Student: The starting design is a 78-residue minibinder with this sequence: NFFLLFFFIKFLIRKLVLSGYDFKDILIIVYEIIRKNFPGESKEFIEEMMEKLKKYVERFREYHEENKDKGGFYVYEF

Its target is endoribonuclease YbeY from an Actinomycetes bacterium: MSIEVTNSSGRLVPSNEVNSLLTFAMGQLELNPECDLSVGFIDDDYMTELHIKWMDEPGSTDVLSFPMDMPENVGDAVTLGDIMISPDFAAEQAKVAGHSIEHEIYILATHGLLHIIGYDHADPAEERVMFALQEDLVKKWKQSQ

Modelled complex:
């Protein structure tokens, strides 16, 4: 198990479920299960700091993803990167979206993984592909639990 | 807290690489931060942390070399 999930946010978060989900998603995406991936749950103050420093944008946000490496060959074990999530921000987004904070966090973690491995949504066609994939991964994972 | 410091060091490494620091200087900076923040820890603990962070430096330097001419896909938000 090569996924590290840590919580420095001061809030209860579904760390074990996020680990399980991303392990499942990596398998579905044919990534080596020995690839390293880290998820950090952080408070809004630290997220604001990261958002300013890396995006030059004021305020907090829900997720930032920091890619690092891609497998050159099928089965290579590489360091994929780091995903940072603010559960305080996610709680507000979950309210607006009309679902649980846990579901919002599942979407954010999966979205971060997809960015790290090269998915983007710069245009509507890419957006449809990426968002359909993240929804499918979360849905299939929930069905497998 | 240990996990917050570890993320801070990871993000500092990324900025030092992007700023053009050489490998040896980055490791010196990281080592000094660890020694200052964990003064009572065993030599083995410090060495294990340094080995993980050294790997992180190596991998991100490679990533930067591969991507520096492509407009910089170094961070994504939602």

How does the binder sit?

Tutor: Its first helix lays Phe7 and Phe11 against the target's Met84, while Lys10 and Arg14 pair with the target's Asp82. Its third helix covers the target's Met68. Its tail runs alongside the target's Ser65 and tucks Phe78 among the target's Val63, Ile107, Leu108, His111 and Phe131. All structures and binding outcomes here are computed, not measured.

Student: Tell me plainly whether p.Glu77Leu helps or harms predicted binding.

Tutor: It harms it badly. Glu77 hydrogen-bonds to the target's His51, touches Met55 and bonds through its backbone to His115. With leucine, no reliable pose emerges, so I can only infer that the polar side chain helps anchor the tail.

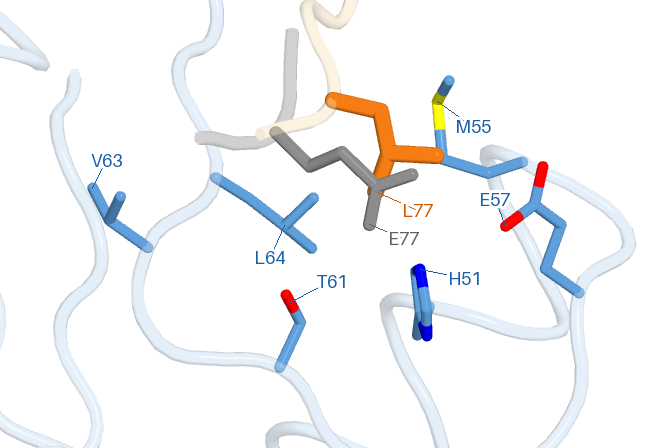
Position 77 in p.Glu77Leu, with the old side chain gray, the new one orange and target residues, including His51 and Met55, blue. Dashes in these pictures mark polar contacts in a single prediction; the text goes by what most predictions agree on, which may be fewer bonds.

Student: So if I introduce p.Tyr74Arg, does predicted binding go down?

Tutor: No, it goes up. Tyr74 only grazes the target, whereas arginine forms a salt bridge with the target's Asp120. The binder's Phe73 also settles against the target's Trp54, Phe66 and Pro67. Both gains may help, and this becomes the best design so far.

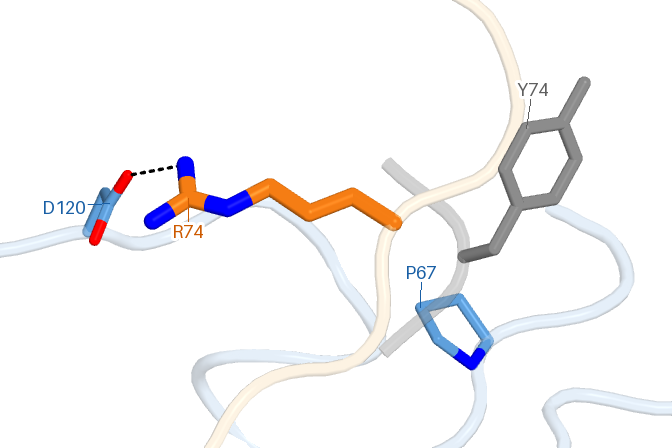
The p.Tyr74Arg mutation with the target's Pro67 and Asp120.

Student: Is p.Phe8Glu/p.Lys52Arg an upgrade?

Tutor: Yes, a predicted upgrade. Glu8 rests against the target's Tyr46, which Phe8 hardly reached. Arg52 forms a salt bridge with the target's Glu4, where lysine had no lasting contact. I can't divide the credit, but both mutations carry forward.

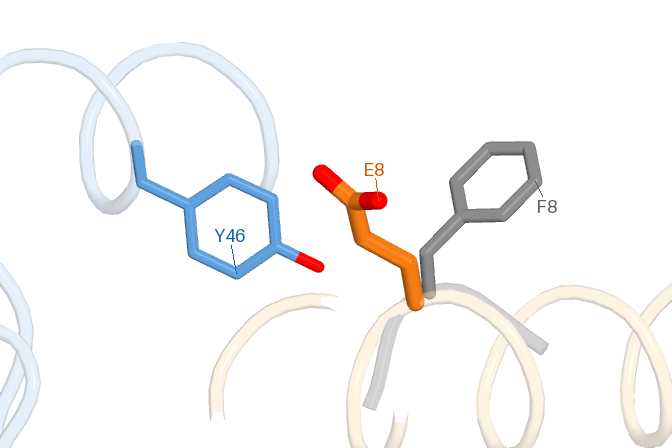
The p.Phe8Glu mutation with the target's Tyr46.

Student: Would p.Phe78Tyr strengthen how the binder grips the target?

Tutor: No, predicted binding stays roughly where it was. Tyrosine keeps the ring's pocket contacts and adds a hydrogen bond to the target's Gln134. That bond may only repay the cost of burying a hydroxyl. Phe78 stays.

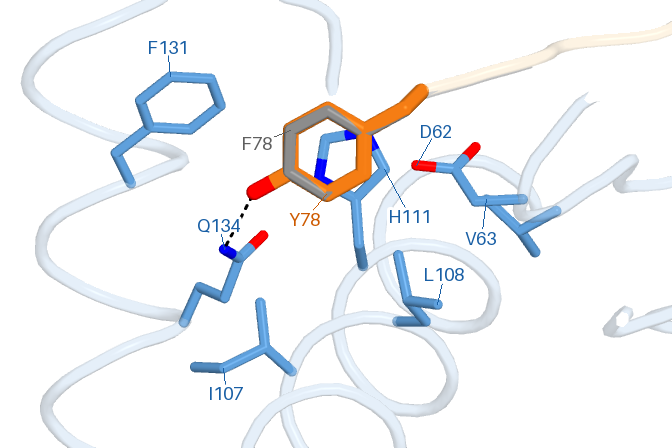
The p.Phe78Tyr mutation among the target's Val63, Ile107, Leu108, His111, Phe131 and Gln134.

Student: Tell me plainly whether p.Phe3Leu/p.Lys10Met helps or harms.

Tutor: It harms predicted binding greatly. Leu3 keeps phenylalanine's contact with the target's Thr6 and adds Ser8. Uncharged Met10, however, loses lysine's salt bridge to the target's Asp82 and its hydrogen bond to Ser38. I suspect that loss, though the pair doesn't isolate it.

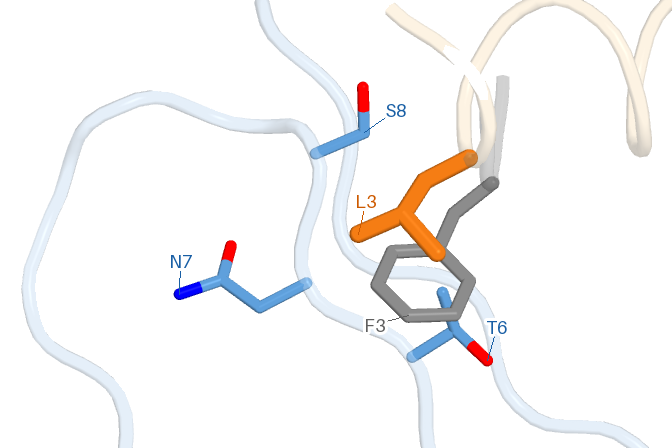
The p.Phe3Leu mutation with the target's Thr6, Asn7 and Ser8.

Student: If I introduce p.Tyr63Pro, does binding go down?

Tutor: Yes, it is predicted to drop sharply. Tyr63 lies against the target's Met68, and the proline variant has no dependable pose. Proline lacks the backbone hydrogen a helix needs, so it probably disturbs the binder's third helix.

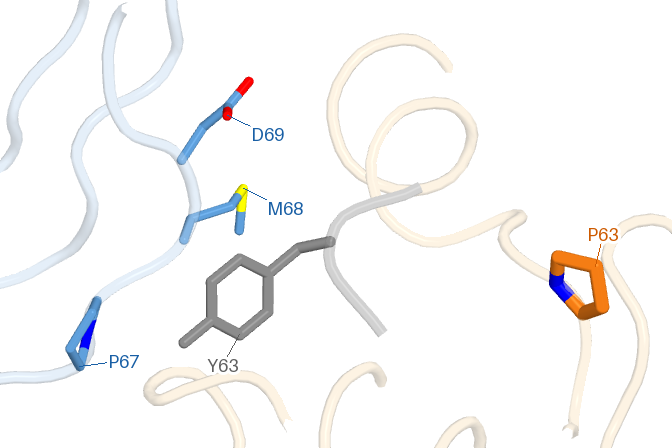
The p.Tyr63Pro variant laid onto the earlier design's pose, with the target's Pro67, Met68 and Asp69.

Student: Is p.Lys10Ile an upgrade?

Tutor: No, a severe predicted downgrade. Isoleucine can reproduce neither of lysine's bonds to the target's Ser38 and Asp82, and the binder's placement becomes uncertain. This mutation comes alone, which supports the suspicion about Lys10.

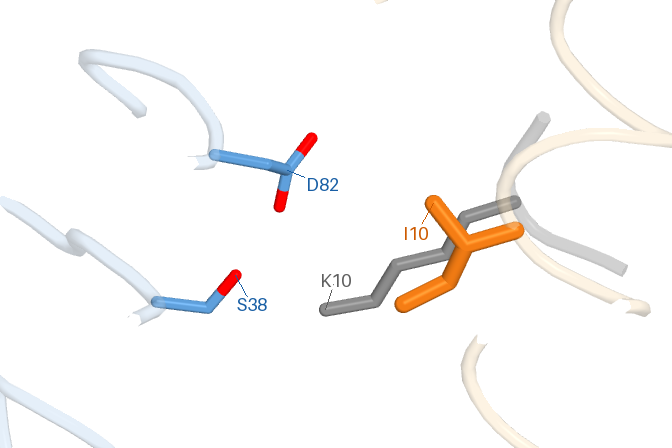
The p.Lys10Ile mutation with the target's Ser38 and Asp82.

Student: Would p.Tyr63Ala strengthen the grip?

Tutor: No, the predicted grip is about unchanged. Alanine still touches the target's Met68, and the binder's Phe73 shifts toward it, away from the target's Trp54 and Phe66. The ring at 63 seems dispensable, suggesting that proline's trouble lies in the backbone. Tyr63 stays.

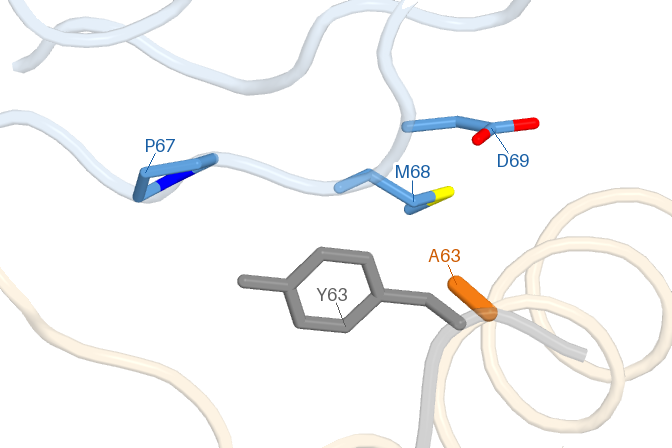
The p.Tyr63Ala mutation with the target's Pro67, Met68 and Asp69.

Student: Does p.Arg52Leu/p.Phe73Leu help or harm?

Tutor: It does heavy harm in the prediction. Leu52 gives up the salt bridge to the target's Glu4, and Leu73 loses the ring's contacts with the target's Trp54, Phe66 and Pro67. Neither leucine finds a stable partner, and either loss could matter.

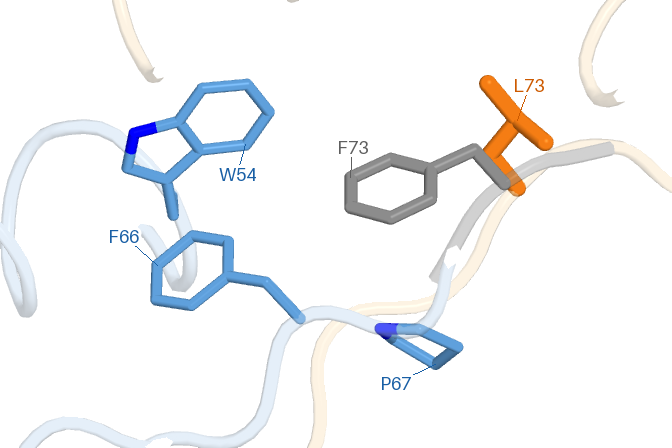
The p.Phe73Leu mutation with the target's Trp54, Phe66 and Pro67.

Student: So if I introduce p.Lys10Ser/p.Arg59His, does binding go down?

Tutor: Yes, predicted binding falls steeply. Ser10 hydrogen-bonds to the target's Asp82 but offers no charge, and the binder's Tyr56 loses its own bond there. Position 59 trades the target's Met68 for Asp69, Val78 and Thr79. The result fits a need for Lys10, though His59 may share the blame.

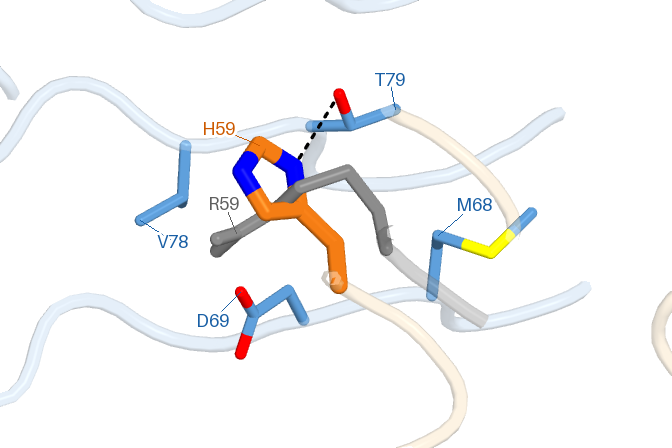
The p.Arg59His mutation with the target's Met68, Asp69, Val78 and Thr79.

Student: Is p.Leu4Asn an upgrade?

Tutor: No, a predicted downgrade. Asparagine still meets the target's Tyr46 and gains a hydrogen bond to its Ser8, but leucine may suit that aromatic surface better. The binder's Glu8 also ends up near the target's like-charged Glu49.

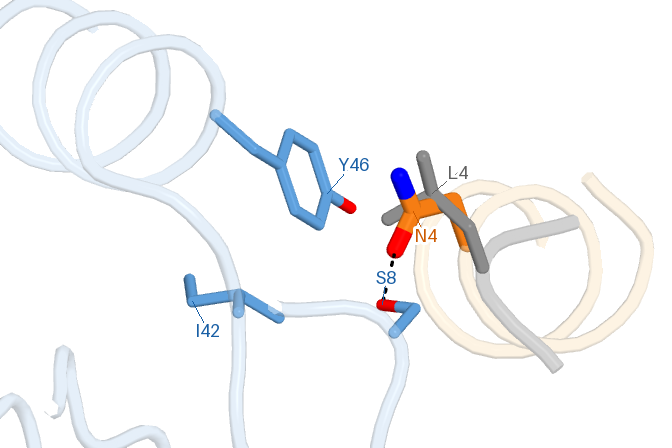
The p.Leu4Asn mutation with the target's Ser8, Ile42 and Tyr46.

Student: Would p.Tyr63Phe/p.Phe78Tyr strengthen the grip?

Tutor: No, the modelled grip is far weaker. Phe63 keeps the target's Met68 and adds Pro67, while Tyr78 holds its pocket and bonds to the target's Gln134 and His121. Tyr78 alone was neutral, which points to Phe63 or the combination, but the contacts don't explain the drop.

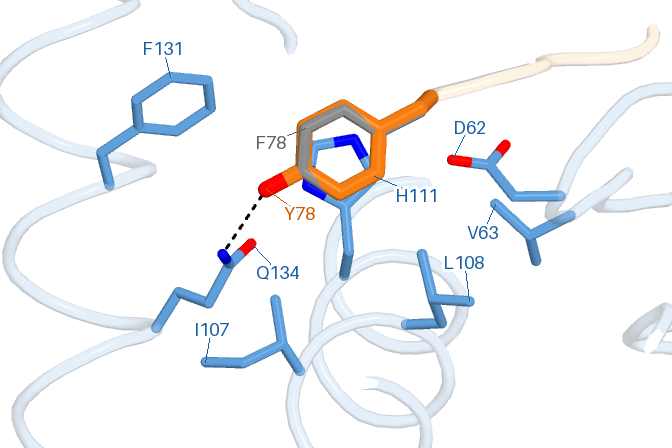
The p.Phe78Tyr mutation with the target's Val63, His111, Phe131 and Gln134.

Student: Tell me plainly whether p.Phe60Arg helps or harms.

Tutor: It harms predicted binding severely. Arginine gains a salt bridge to the target's Asp69 but abandons the ring's contact with Met68. The binder's first helix also shifts, with Phe11 leaving the target's Leu50. Hydrophobic packing here apparently matters more than a charge pair.

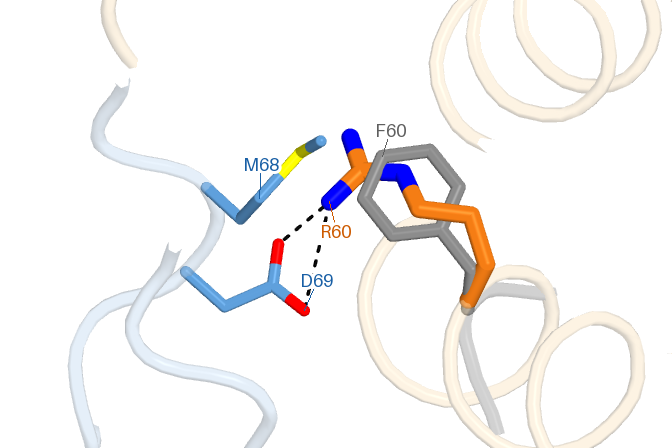
The p.Phe60Arg mutation, with the old binder laid onto the new pose, beside the target's Met68 and Asp69.

Student: If I introduce p.Leu4Tyr/p.Lys15Ile, does binding go down?

Tutor: Yes, it drops in the prediction. Tyr4 still lies on the target's Tyr46, and Ile15 on its Lys53 and Trp54. The binder's Glu8 again approaches the target's Glu49, a possible repulsion, but the contacts single out neither mutation.

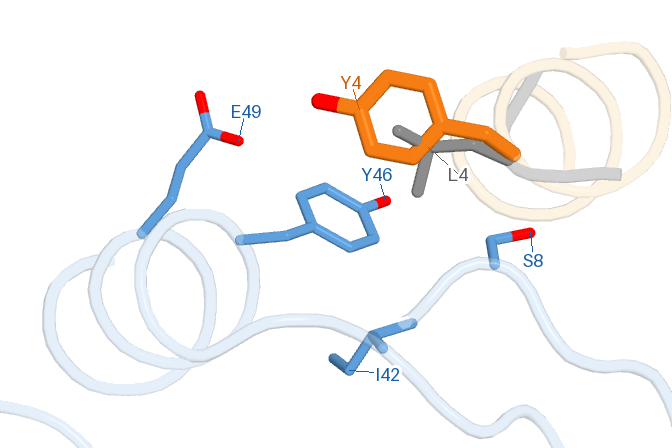
The p.Leu4Tyr mutation with the target's Ser8, Ile42, Tyr46 and Glu49.

Student: Is p.Asn1Asp an upgrade?

Tutor: Yes, a predicted upgrade, and now the best design so far. Both residues hydrogen-bond to the target's Ser8, so the contacts give no clear reason. A negative charge may strengthen that bond or stabilize the start of the binder's first helix.

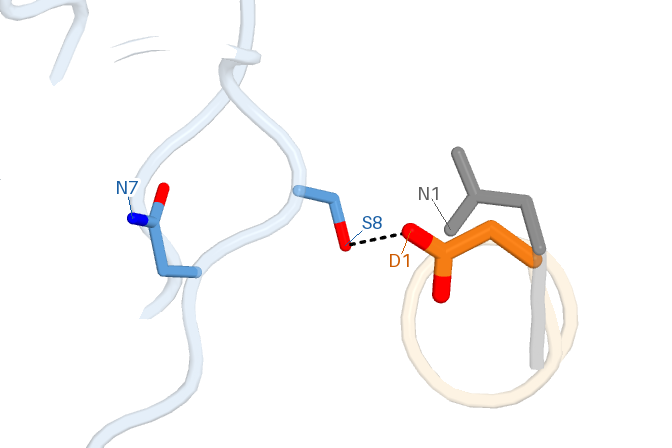
The p.Asn1Asp mutation with the target's Asn7 and Ser8.

Student: Would p.Glu66Arg/p.Tyr76Lys strengthen the grip?

Tutor: No, it weakens the predicted grip. Arg66 turns repulsion from the target's Asp69 and Glu72 into salt bridges. Lys76 keeps the backbone bond to the target's Ser65 and pairs with Asp120, but loses tyrosine's contact with Pro67. The binder's Lys10 also lets go of the target's Ser38. The new charge pairs seem not to cover the losses.

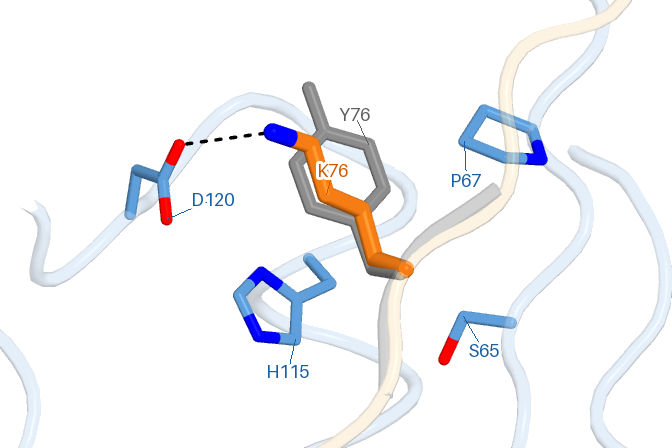
The p.Tyr76Lys mutation with the target's Ser65, Pro67, His115 and Asp120.

Student: And does p.Tyr76Lys alone help or harm?

Tutor: It harms predicted binding greatly. Lysine again gains the target's Asp120 and loses Pro67, and the first helix loses contacts with the target's Ser38, Tyr46 and Met84. The ring probably helps seat the binder. Arg66 may have softened the damage in the pair, though it is untested alone.

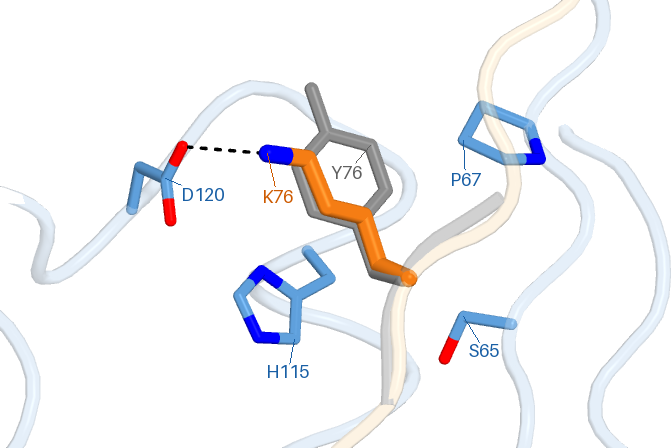
The lone p.Tyr76Lys mutation beside the target's Ser65, Pro67, His115 and Asp120.

Student: Which candidate is best overall?

Tutor: The one carrying p.Asn1Asp/p.Phe8Glu/p.Lys52Arg/p.Tyr74Arg, which has a confidently modelled interface and is predicted to bind far better than the start: DFFLLFFEIKFLIRKLVLSGYDFKDILIIVYEIIRKNFPGESKEFIEEMMERLKKYVERFREYHEENKDKGGFRVYEF

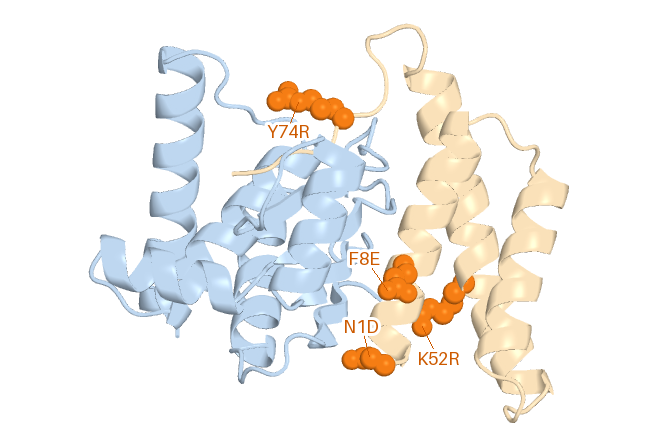
The whole final complex, with the target pale blue, the binder pale orange and side chains that differ from the start as orange spheres.

Student: What does this target want from a binder?

Tutor: The predictions favor a hydrophobic interface secured by well-placed charges. On the first helix, that means Lys10 beside the target's Asp82 and Leu4 on its Tyr46. Phe7, Phe11 and Arg14 also make central contacts, though no candidate varies them. The third helix favors Phe60 on the target's Met68, while position 63 tolerates alanine. The tail favors Tyr76 against the target's Pro67, Glu77 at its His51, and phenylalanine or tyrosine filling the pocket at 78.

Around the edge, they favor Asp1 by the target's Ser8, Arg74 reaching its Asp120, and Glu8 with Arg52 as a pair. Avoid removing the charge at 10, putting leucine at 77 or proline in the third helix, and trading the rings at 60 or 76 for salt bridges. Here, a new charge pair is predicted to pay where the old residue did little, and to cost where it replaces a well-seated ring.